The target is the twitching motility protein PilT from Archaea, or possibly one domain of it. The binder is a nanobody, and its site spans target strands, a loop and an adjoining helix.

Target sequence: MVMRKMKVVADTNFLLMPFQFKINLDAELRRLFGKYEVYVPSAVLEELENIGATDAKAALKLASRYRVVKCPECMEADECVLWVAKSIGGAVMTNDKVLREWARREGLAVVYMRGKSHLVCDGVQ

Starting nanobody: QVQLVESGGGLVQAGGSLRLSCAASGFTDDIIWMAWYRQAPGKEREWVAAILFAVGLTKYADSVKGRFTISRDNAKNTVYLQMNSLKPEDTAVYYCYVNSRRDYWGQGTQVTVSA

Structure prediction before any mutation:
């Protein structure tokens, strides 16, 4: 039995979620994957900084524990999330239905919140 | 020890071609993407082209689309920038960039395109 470290890439709304719905992100990721590594595209950090609200400041502090990946300047945050995920063979963490559909069309697994209480993963093989 | 070695710059007449190379060595972490940037005198450094290392997807700045091609040789850990139909506006110092666990920059290679 081979345990692989699961690579996951977070978007902006997903990093806000733990503070809006009292979800322990690290506990849920451990439950789903065991070993994991979270990547945060730099464009996502920029969006969080621009929001400036209390939840966004908490999300920035949470994100400081994760690996930041610089986005090419030609990319918006959603595109960079997909670019990073494709590059590292990782899953996309988002609660945005449009981005989930985009990720799934690209053959990427997705992680999202269900029932405002827990995370699910779709598309892992 | 990480090293980026750029080569292939020089002086060329407008309409000519050059091929830049960037040999990357000493990386212990996965390379996520590589790119070429350039900086003309008095201007900010600008992105030119990028390549996703694992899958080979490429992106280009509008100003170079159709003229420049970024490519890779994974066996040599080398990325190339083929520059065709060069214009005086392409005159700049060209920098190799590698995204891995950190940002890595080359020292730059001068490209000068004369009328």
């Amino acid at each position: 039995m081979v345990m692989r470290k699961m690579k996951v890439v977070a978007d902006t709304n997903f990093l806000l979620m733990p503070f809006q719905f009292k979800i322990n992100l690290d506990a849920e990721l451990r439950r789903l994957f065991g070993k994991y590594e979270v990547y945060v595209p730099s464009a996502v950090l920029e969006e969080l900084e621009n929001i400036g609200a209390t939840d966004a400041k908490a999300a920035l502090k949470l994100a400081s524990r994760y690996r930041v990946v610089k986005c090419p300047e030609c990319m918006e945050a959603d595109e960079c999330v997909l670019w990073v995920a494709k590059s590292i063979g990782g899953a996309v963490m988002t609660n945005d239905k449009v981005l989930r559909e985009w990720a799934r069309r690209e053959g990427l697994a997705v992680v999202y919140m269900r029932g405002k209480s827990h995370l699910v993963c779709d598309g892992v093989q | 020890q990480v090293q980026l070695v750029e080569s292939g710059g020089g002086l060329v007449q407008a309409g000519g071609s050059l091929r830049l190379s960037c040999a990357a060595s000493g990386f212990t972490d996965d390379i996520i993407w590589m790119a070429w940037y350039r900086q003309a005198p008095g201007k900010e450094r600008e992105w030119v082209a990028a390549i996703l290392f694992a899958v080979g997807l490429t992106k280009y700045a509008d100003s170079v689309k159709g003229r420049f091609t970024i490519s890779r040789d994974n066996a040599k850990n080398t990325v190339y920038l083929q520059m065709n139909s060069l214009k005086p506006e392409d005159t700049a110092v060209y920098y190799c960039y590698v995204n891995s666990r950190r940002d890595y920059w080359g020292q730059g290679t001068q490209v000068t395109v004369s009328a």

Numbering runs sequentially along each chain, not by an antibody scheme. The site includes the target's Arg67 to Met75 stretch and a helical face bearing Trp83, Ser87 and Ile88. All structures and binding effects here, however plausible, are computed rather than measured.

## Asp30Glu

Q: The binder's Asp30, in CDR1, forms a salt bridge with target Lys7. What does Asp30Glu do?

A: Predicted affinity is essentially unchanged, and the starting design remains the baseline. The longer acid makes the same bridge.

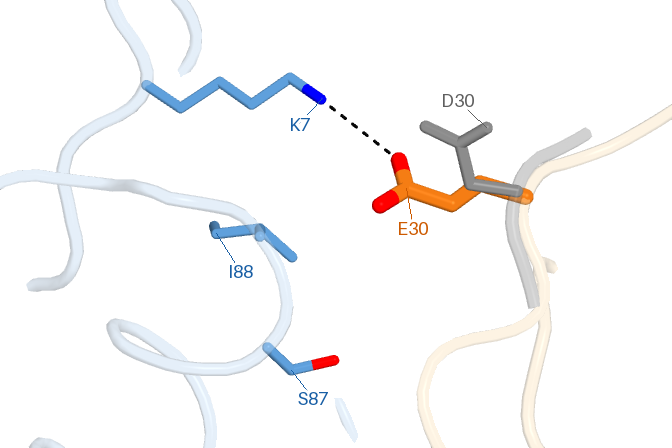
Asp30Glu, with the old side chain gray, the new one orange, and target Lys7, Ser87 and Ile88 blue. Here and below, any dashes link polar atoms that lie close in one sampled model; the text follows the consensus of the predictions, so the two can differ.

## Asp30Glu/Asn99Val

Q: Asn99, in CDR3, grazes target Val69 and Lys70. What if Asn99Val accompanies Asp30Glu?

A: The mutant is predicted to bind more weakly and cannot be placed reliably. Since Asp30Glu alone is neutral, valine is the likelier cause.

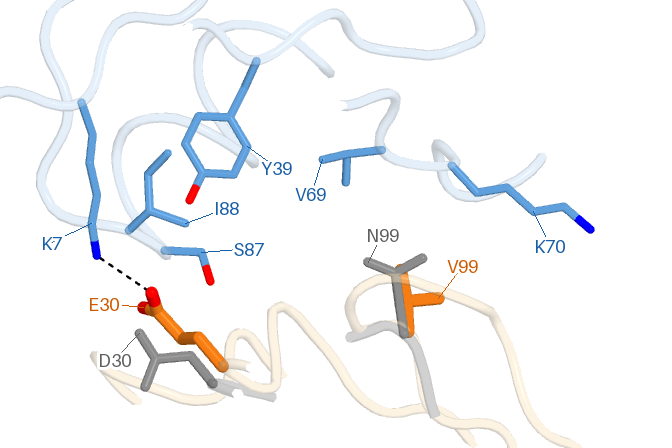
Asp30Glu/Asn99Val with target Lys7, Val69 and Lys70.

## Tyr97Glu/Asp103Glu

Q: The binder's Tyr97 and Asp103 both brush target Lys70. How do two glutamates fare?

A: Predicted affinity falls sharply. Acids might seem suited to a lysine, but no dependable pose emerges to explain the result.

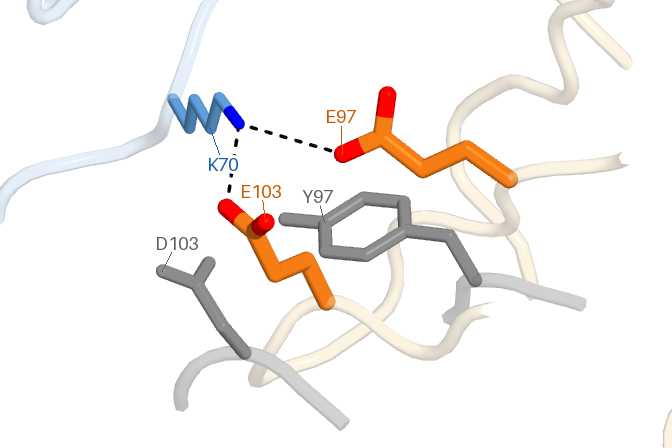
Tyr97Glu/Asp103Glu with target Lys70.

## Ala50Gln

Q: Ala50, in CDR2, rests against target Trp83. What follows from Ala50Gln?

A: The replacement is predicted to destabilize the complex. The binding geometry is uncertain, but glutamine may be too large or polar for the space beside the ring.

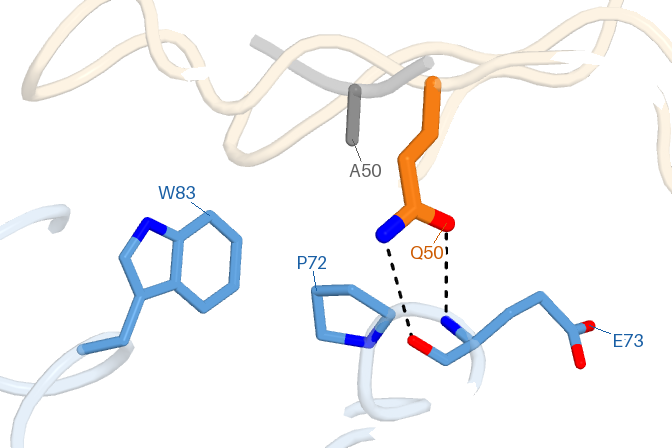
Ala50Gln with target Pro72, Glu73 and Trp83.

## Ala54Met/Asp103Arg

Q: The binder's Ala54 lies against target Ser87, while its Asp103 skims Lys70. What does Ala54Met/Asp103Arg do?

A: Computed binding goes down steeply, leaving no trustworthy pose. Crowding at Ser87 or repulsion from Lys70 could contribute, but the effects cannot be separated.

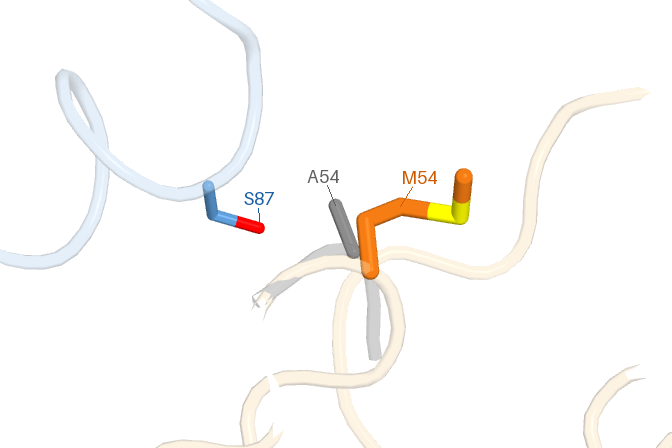
Ala54Met laid onto the earlier design's pose, with target Ser87.

## Leu52Ile

Q: Leu52, in CDR2, contacts target Trp83 and Ser87. Does switching to its isomer matter?

A: Leu52Ile is expected to enhance affinity greatly, and it becomes the baseline. Isoleucine keeps both contacts and adds target Lys86, so branching nearer the backbone may fit this helix better. The gain comes despite losses elsewhere, including binder Asp30's salt bridge.

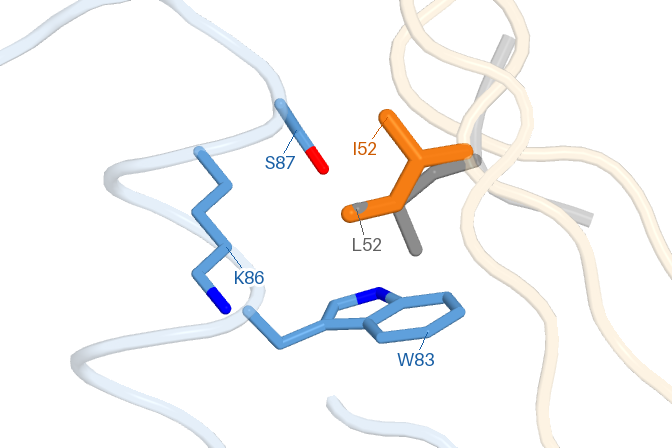
Leu52Ile with target Trp83, Lys86 and Ser87.

## Tyr97Phe/Asp103Arg

Q: The binder's Tyr97 now leans on target Lys70, which its Asp103 only just reaches. What about Tyr97Phe/Asp103Arg?

A: Predicted affinity falls. Phenylalanine preserves the ring contact, while arginine brings a positive charge against Lys70. Repulsion is a reasonable explanation, though neither replacement is tested alone.

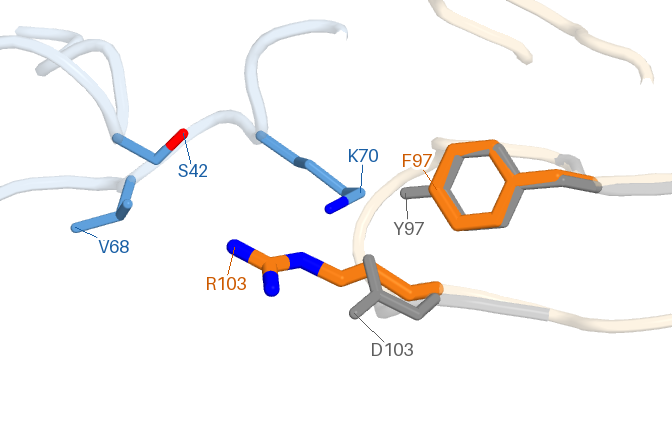
Tyr97Phe/Asp103Arg with target Ser42, Val68 and Lys70.

## Leu57Asp/Asn99Glu

Q: The binder's Leu57 touches target Trp83, and its Asn99 grazes Val69 and Lys70. How does Leu57Asp/Asn99Glu fare?

A: It is predicted to bind more tightly, and both replacements join the baseline. Asp57 forms a salt bridge with target Lys86. Glu99 lies along Val69 and Lys70 and hydrogen-bonds to the Lys70 backbone, while binder Asp30 regains its bridge. Either new acid, or both, could supply the gain.

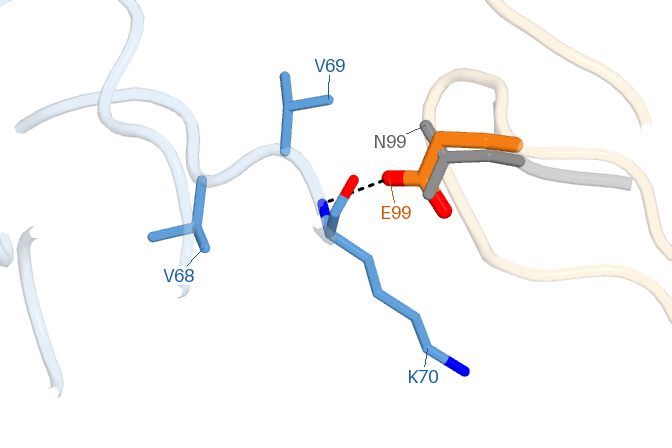
Asn99Glu with target Val68, Val69 and Lys70.

## Asp30Asn/Tyr97Arg

Q: The binder's Asp30 pairs with target Lys7, and its Tyr97 lightly touches Lys70. What does Asp30Asn/Tyr97Arg change?

A: Computed binding goes down. Asn30 has no lasting contact, and Arg97 bridges to target Glu73 but sits near positive Lys70. The lost pairing and added repulsion may outweigh the new bridge.

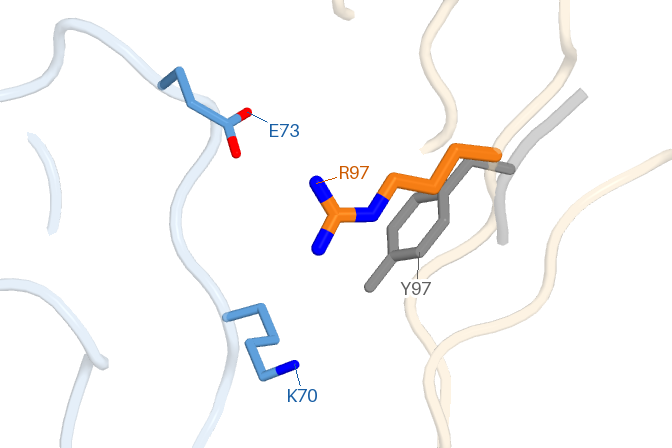
Tyr97Arg with target Lys70 and Glu73.

## Asp30Leu/Glu99Leu

Q: The binder's Asp30 and Glu99 make polar contacts with target Lys7 and the Lys70 backbone, respectively. What if both become leucine?

A: This is expected to reduce affinity. Leu30 meets target Ile88 and Leu99 meets Lys70, but these nonpolar contacts apparently do not repay the lost salt bridge, hydrogen bond and Val69 contact.

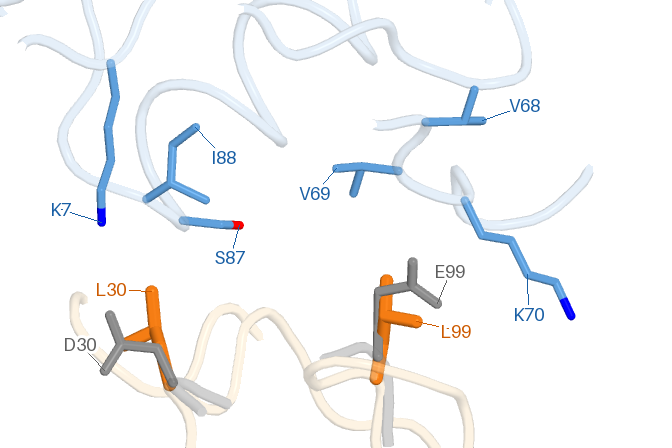
Asp30Leu/Glu99Leu with target Lys7, Val69, Lys70 and Ile88.

## Glu99Asp

Q: The binder's Glu99 lies along target Val69 and Lys70, bonding to the latter's backbone. What does a shorter acid do?

A: The mutant is predicted to bind more weakly. Asp99 scarcely reaches either residue and loses the hydrogen bond. With charge unchanged, this suggests that length matters.

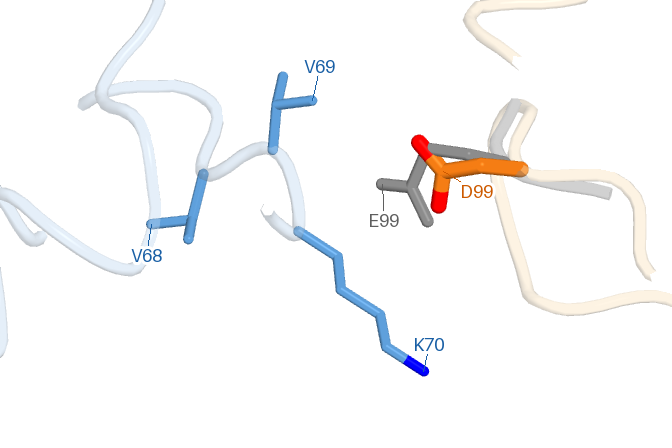
Glu99Asp with target Val68, Val69 and Lys70.

## Ala50Glu/Ile52Leu

Q: The binder's Ala50 contacts target Pro72 and Trp83, and its Ile52 contacts Trp83, Lys86 and Ser87. How does Ala50Glu/Ile52Leu fare?

A: It is predicted to destabilize the complex severely, and no reliable pose results. Undoing Leu52Ile could suffice, though glutamate may also fit poorly at position 50, as glutamine seems to.

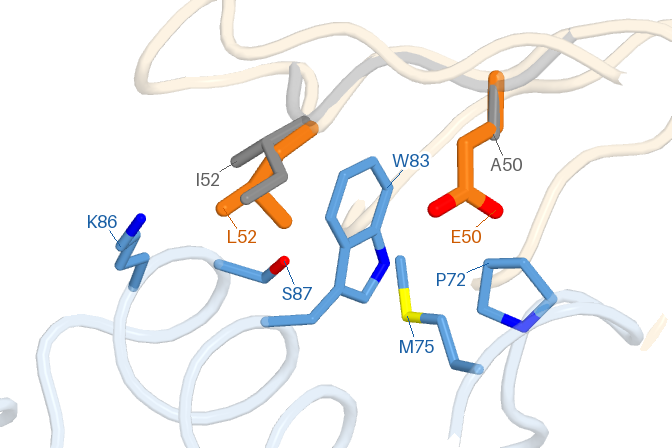
Ala50Glu/Ile52Leu laid onto the earlier design's pose, with target Pro72, Trp83 and Lys86.

## Trp33Ser/Glu99Gln

Q: Trp33, in CDR1, spans target Lys70, Cys71, Pro72 and Trp83. Like binder Glu99, it hydrogen-bonds to the Lys70 backbone. What does Trp33Ser/Glu99Gln do?

A: Predicted affinity falls a long way. Ser33 makes no stable contact, while Gln99 keeps its hydrogen bond but loses its packing. The missing ring probably matters, though both replacements may contribute.

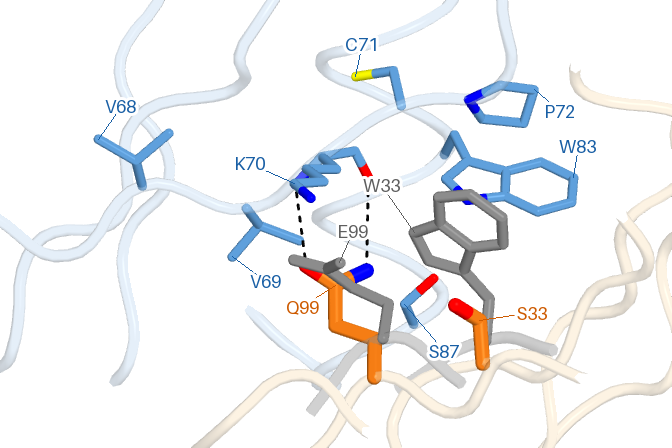
Trp33Ser/Glu99Gln with target Lys70, Cys71, Pro72 and Trp83.

## Trp33Phe

Q: What if the binder's Trp33, reaching from target Lys70 to Trp83, becomes phenylalanine?

A: Computed binding goes down. Phe33 retains target Pro72 and Trp83 but loses Lys70 and Cys71. Its smaller ring lacks the indole NH, so both coverage and hydrogen bonding likely count.

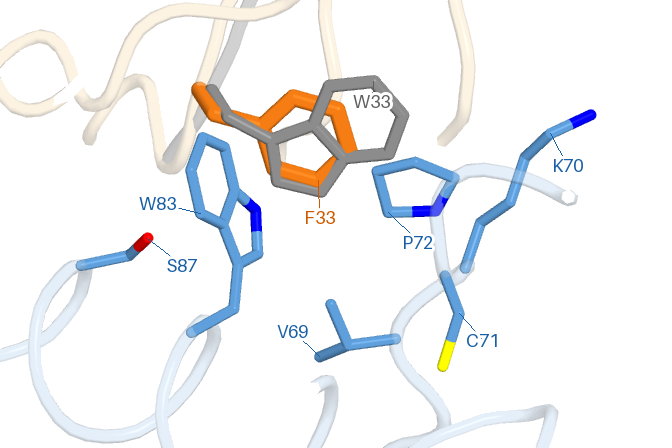
Trp33Phe with target Lys70, Cys71, Pro72 and Trp83.

## Arg101Tyr

Q: Arg101, in CDR3, bridges to target Glu37 while pressing against the target's like-charged Arg67. What comes of Arg101Tyr?

A: Predicted affinity holds about level, so the baseline keeps arginine. Tyr101 contacts target Tyr39, Arg67 and Val69. New packing and relieved repulsion may offset the losses, which include the Glu37 bridge and binder Glu99's hydrogen bond.

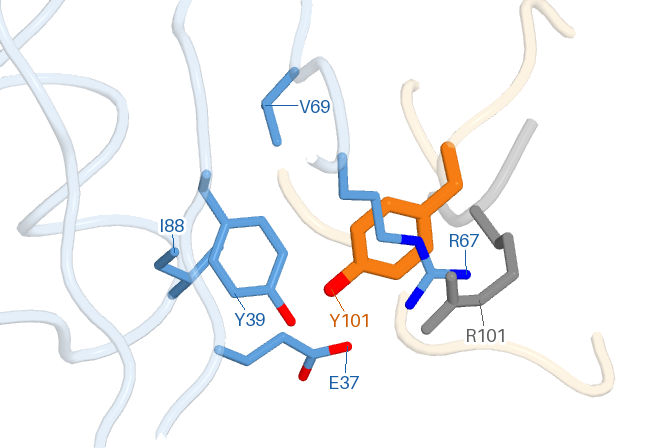
Arg101Tyr with target Glu37, Tyr39, Arg67 and Val69.

## Ile32Leu/Arg102Asn

Q: The binder's Ile32 sits against target Val69 and Ile88, while its Arg102 has no persistent partner. What does Ile32Leu/Arg102Asn do?

A: Predicted affinity rises, and this mutant becomes the baseline. Leu32 keeps both contacts and adds target Ser87, Asn102 stays unengaged, and binder Asp30's bridge disappears. A closer fit at position 32 is plausible, but an indirect effect of removing arginine cannot be excluded.

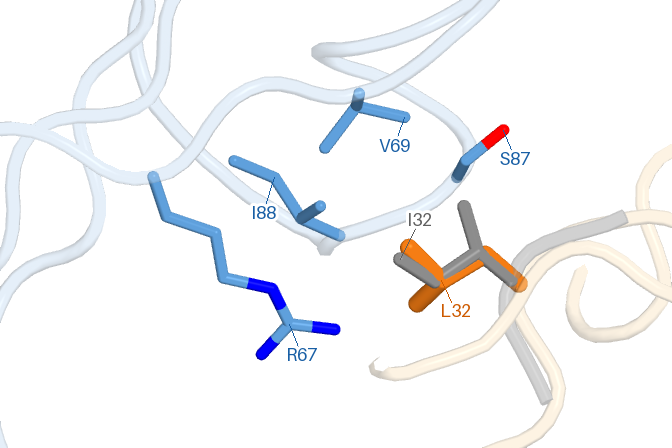
Ile32Leu with target Val69, Ser87 and Ile88.

## The resulting design

The best design carries Ile32Leu/Leu52Ile/Leu57Asp/Asn99Glu/Arg102Asn. It has a confidently modelled interface and is predicted to bind far more tightly than the starting nanobody.

Final sequence: QVQLVESGGGLVQAGGSLRLSCAASGFTDDILWMAWYRQAPGKEREWVAAIIFAVGDTKYADSVKGRFTISRDNAKNTVYLQMNSLKPEDTAVYYCYVESRNDYWGQGTQVTVSA

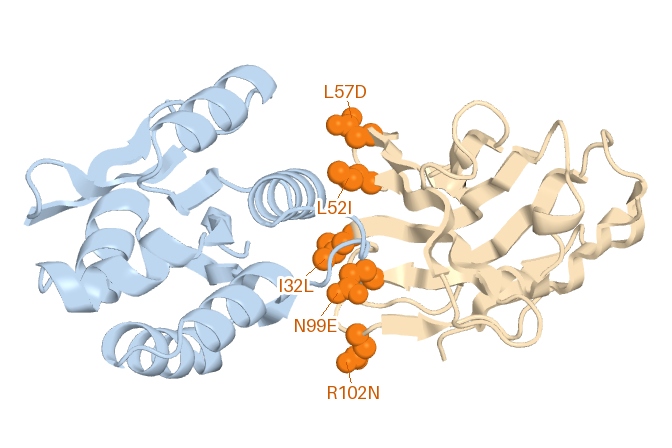
The whole final complex, with the target pale blue, the binder pale orange and side chains that differ from the start as orange spheres.

Against this target, the predictions favor a closely fitted nonpolar core around its Trp83 and Ser87. On the binder, that means tryptophan at 33, which also bonds to the target backbone, a small alanine at 50, and isoleucine rather than leucine at 52. Leucine at 32 extends this patch, though it is tested only alongside Arg102Asn.

Around the core, they favor glutamate at binder position 99, long enough to reach the target's Lys70 backbone. Aspartates at 57 and 103 pair with target Lys86 and Lys70 in the final model, although neither contribution is isolated. Position 30 accepts either acid, and 101 accepts arginine or tyrosine.

The predictions argue against a smaller side chain at 33, a large polar one at 50 and a shorter acid at 99. With less certainty, because the evidence comes from paired replacements, they also disfavor nonpolar residues at 99 and arginine at 97 or 103, beside the target's Lys70.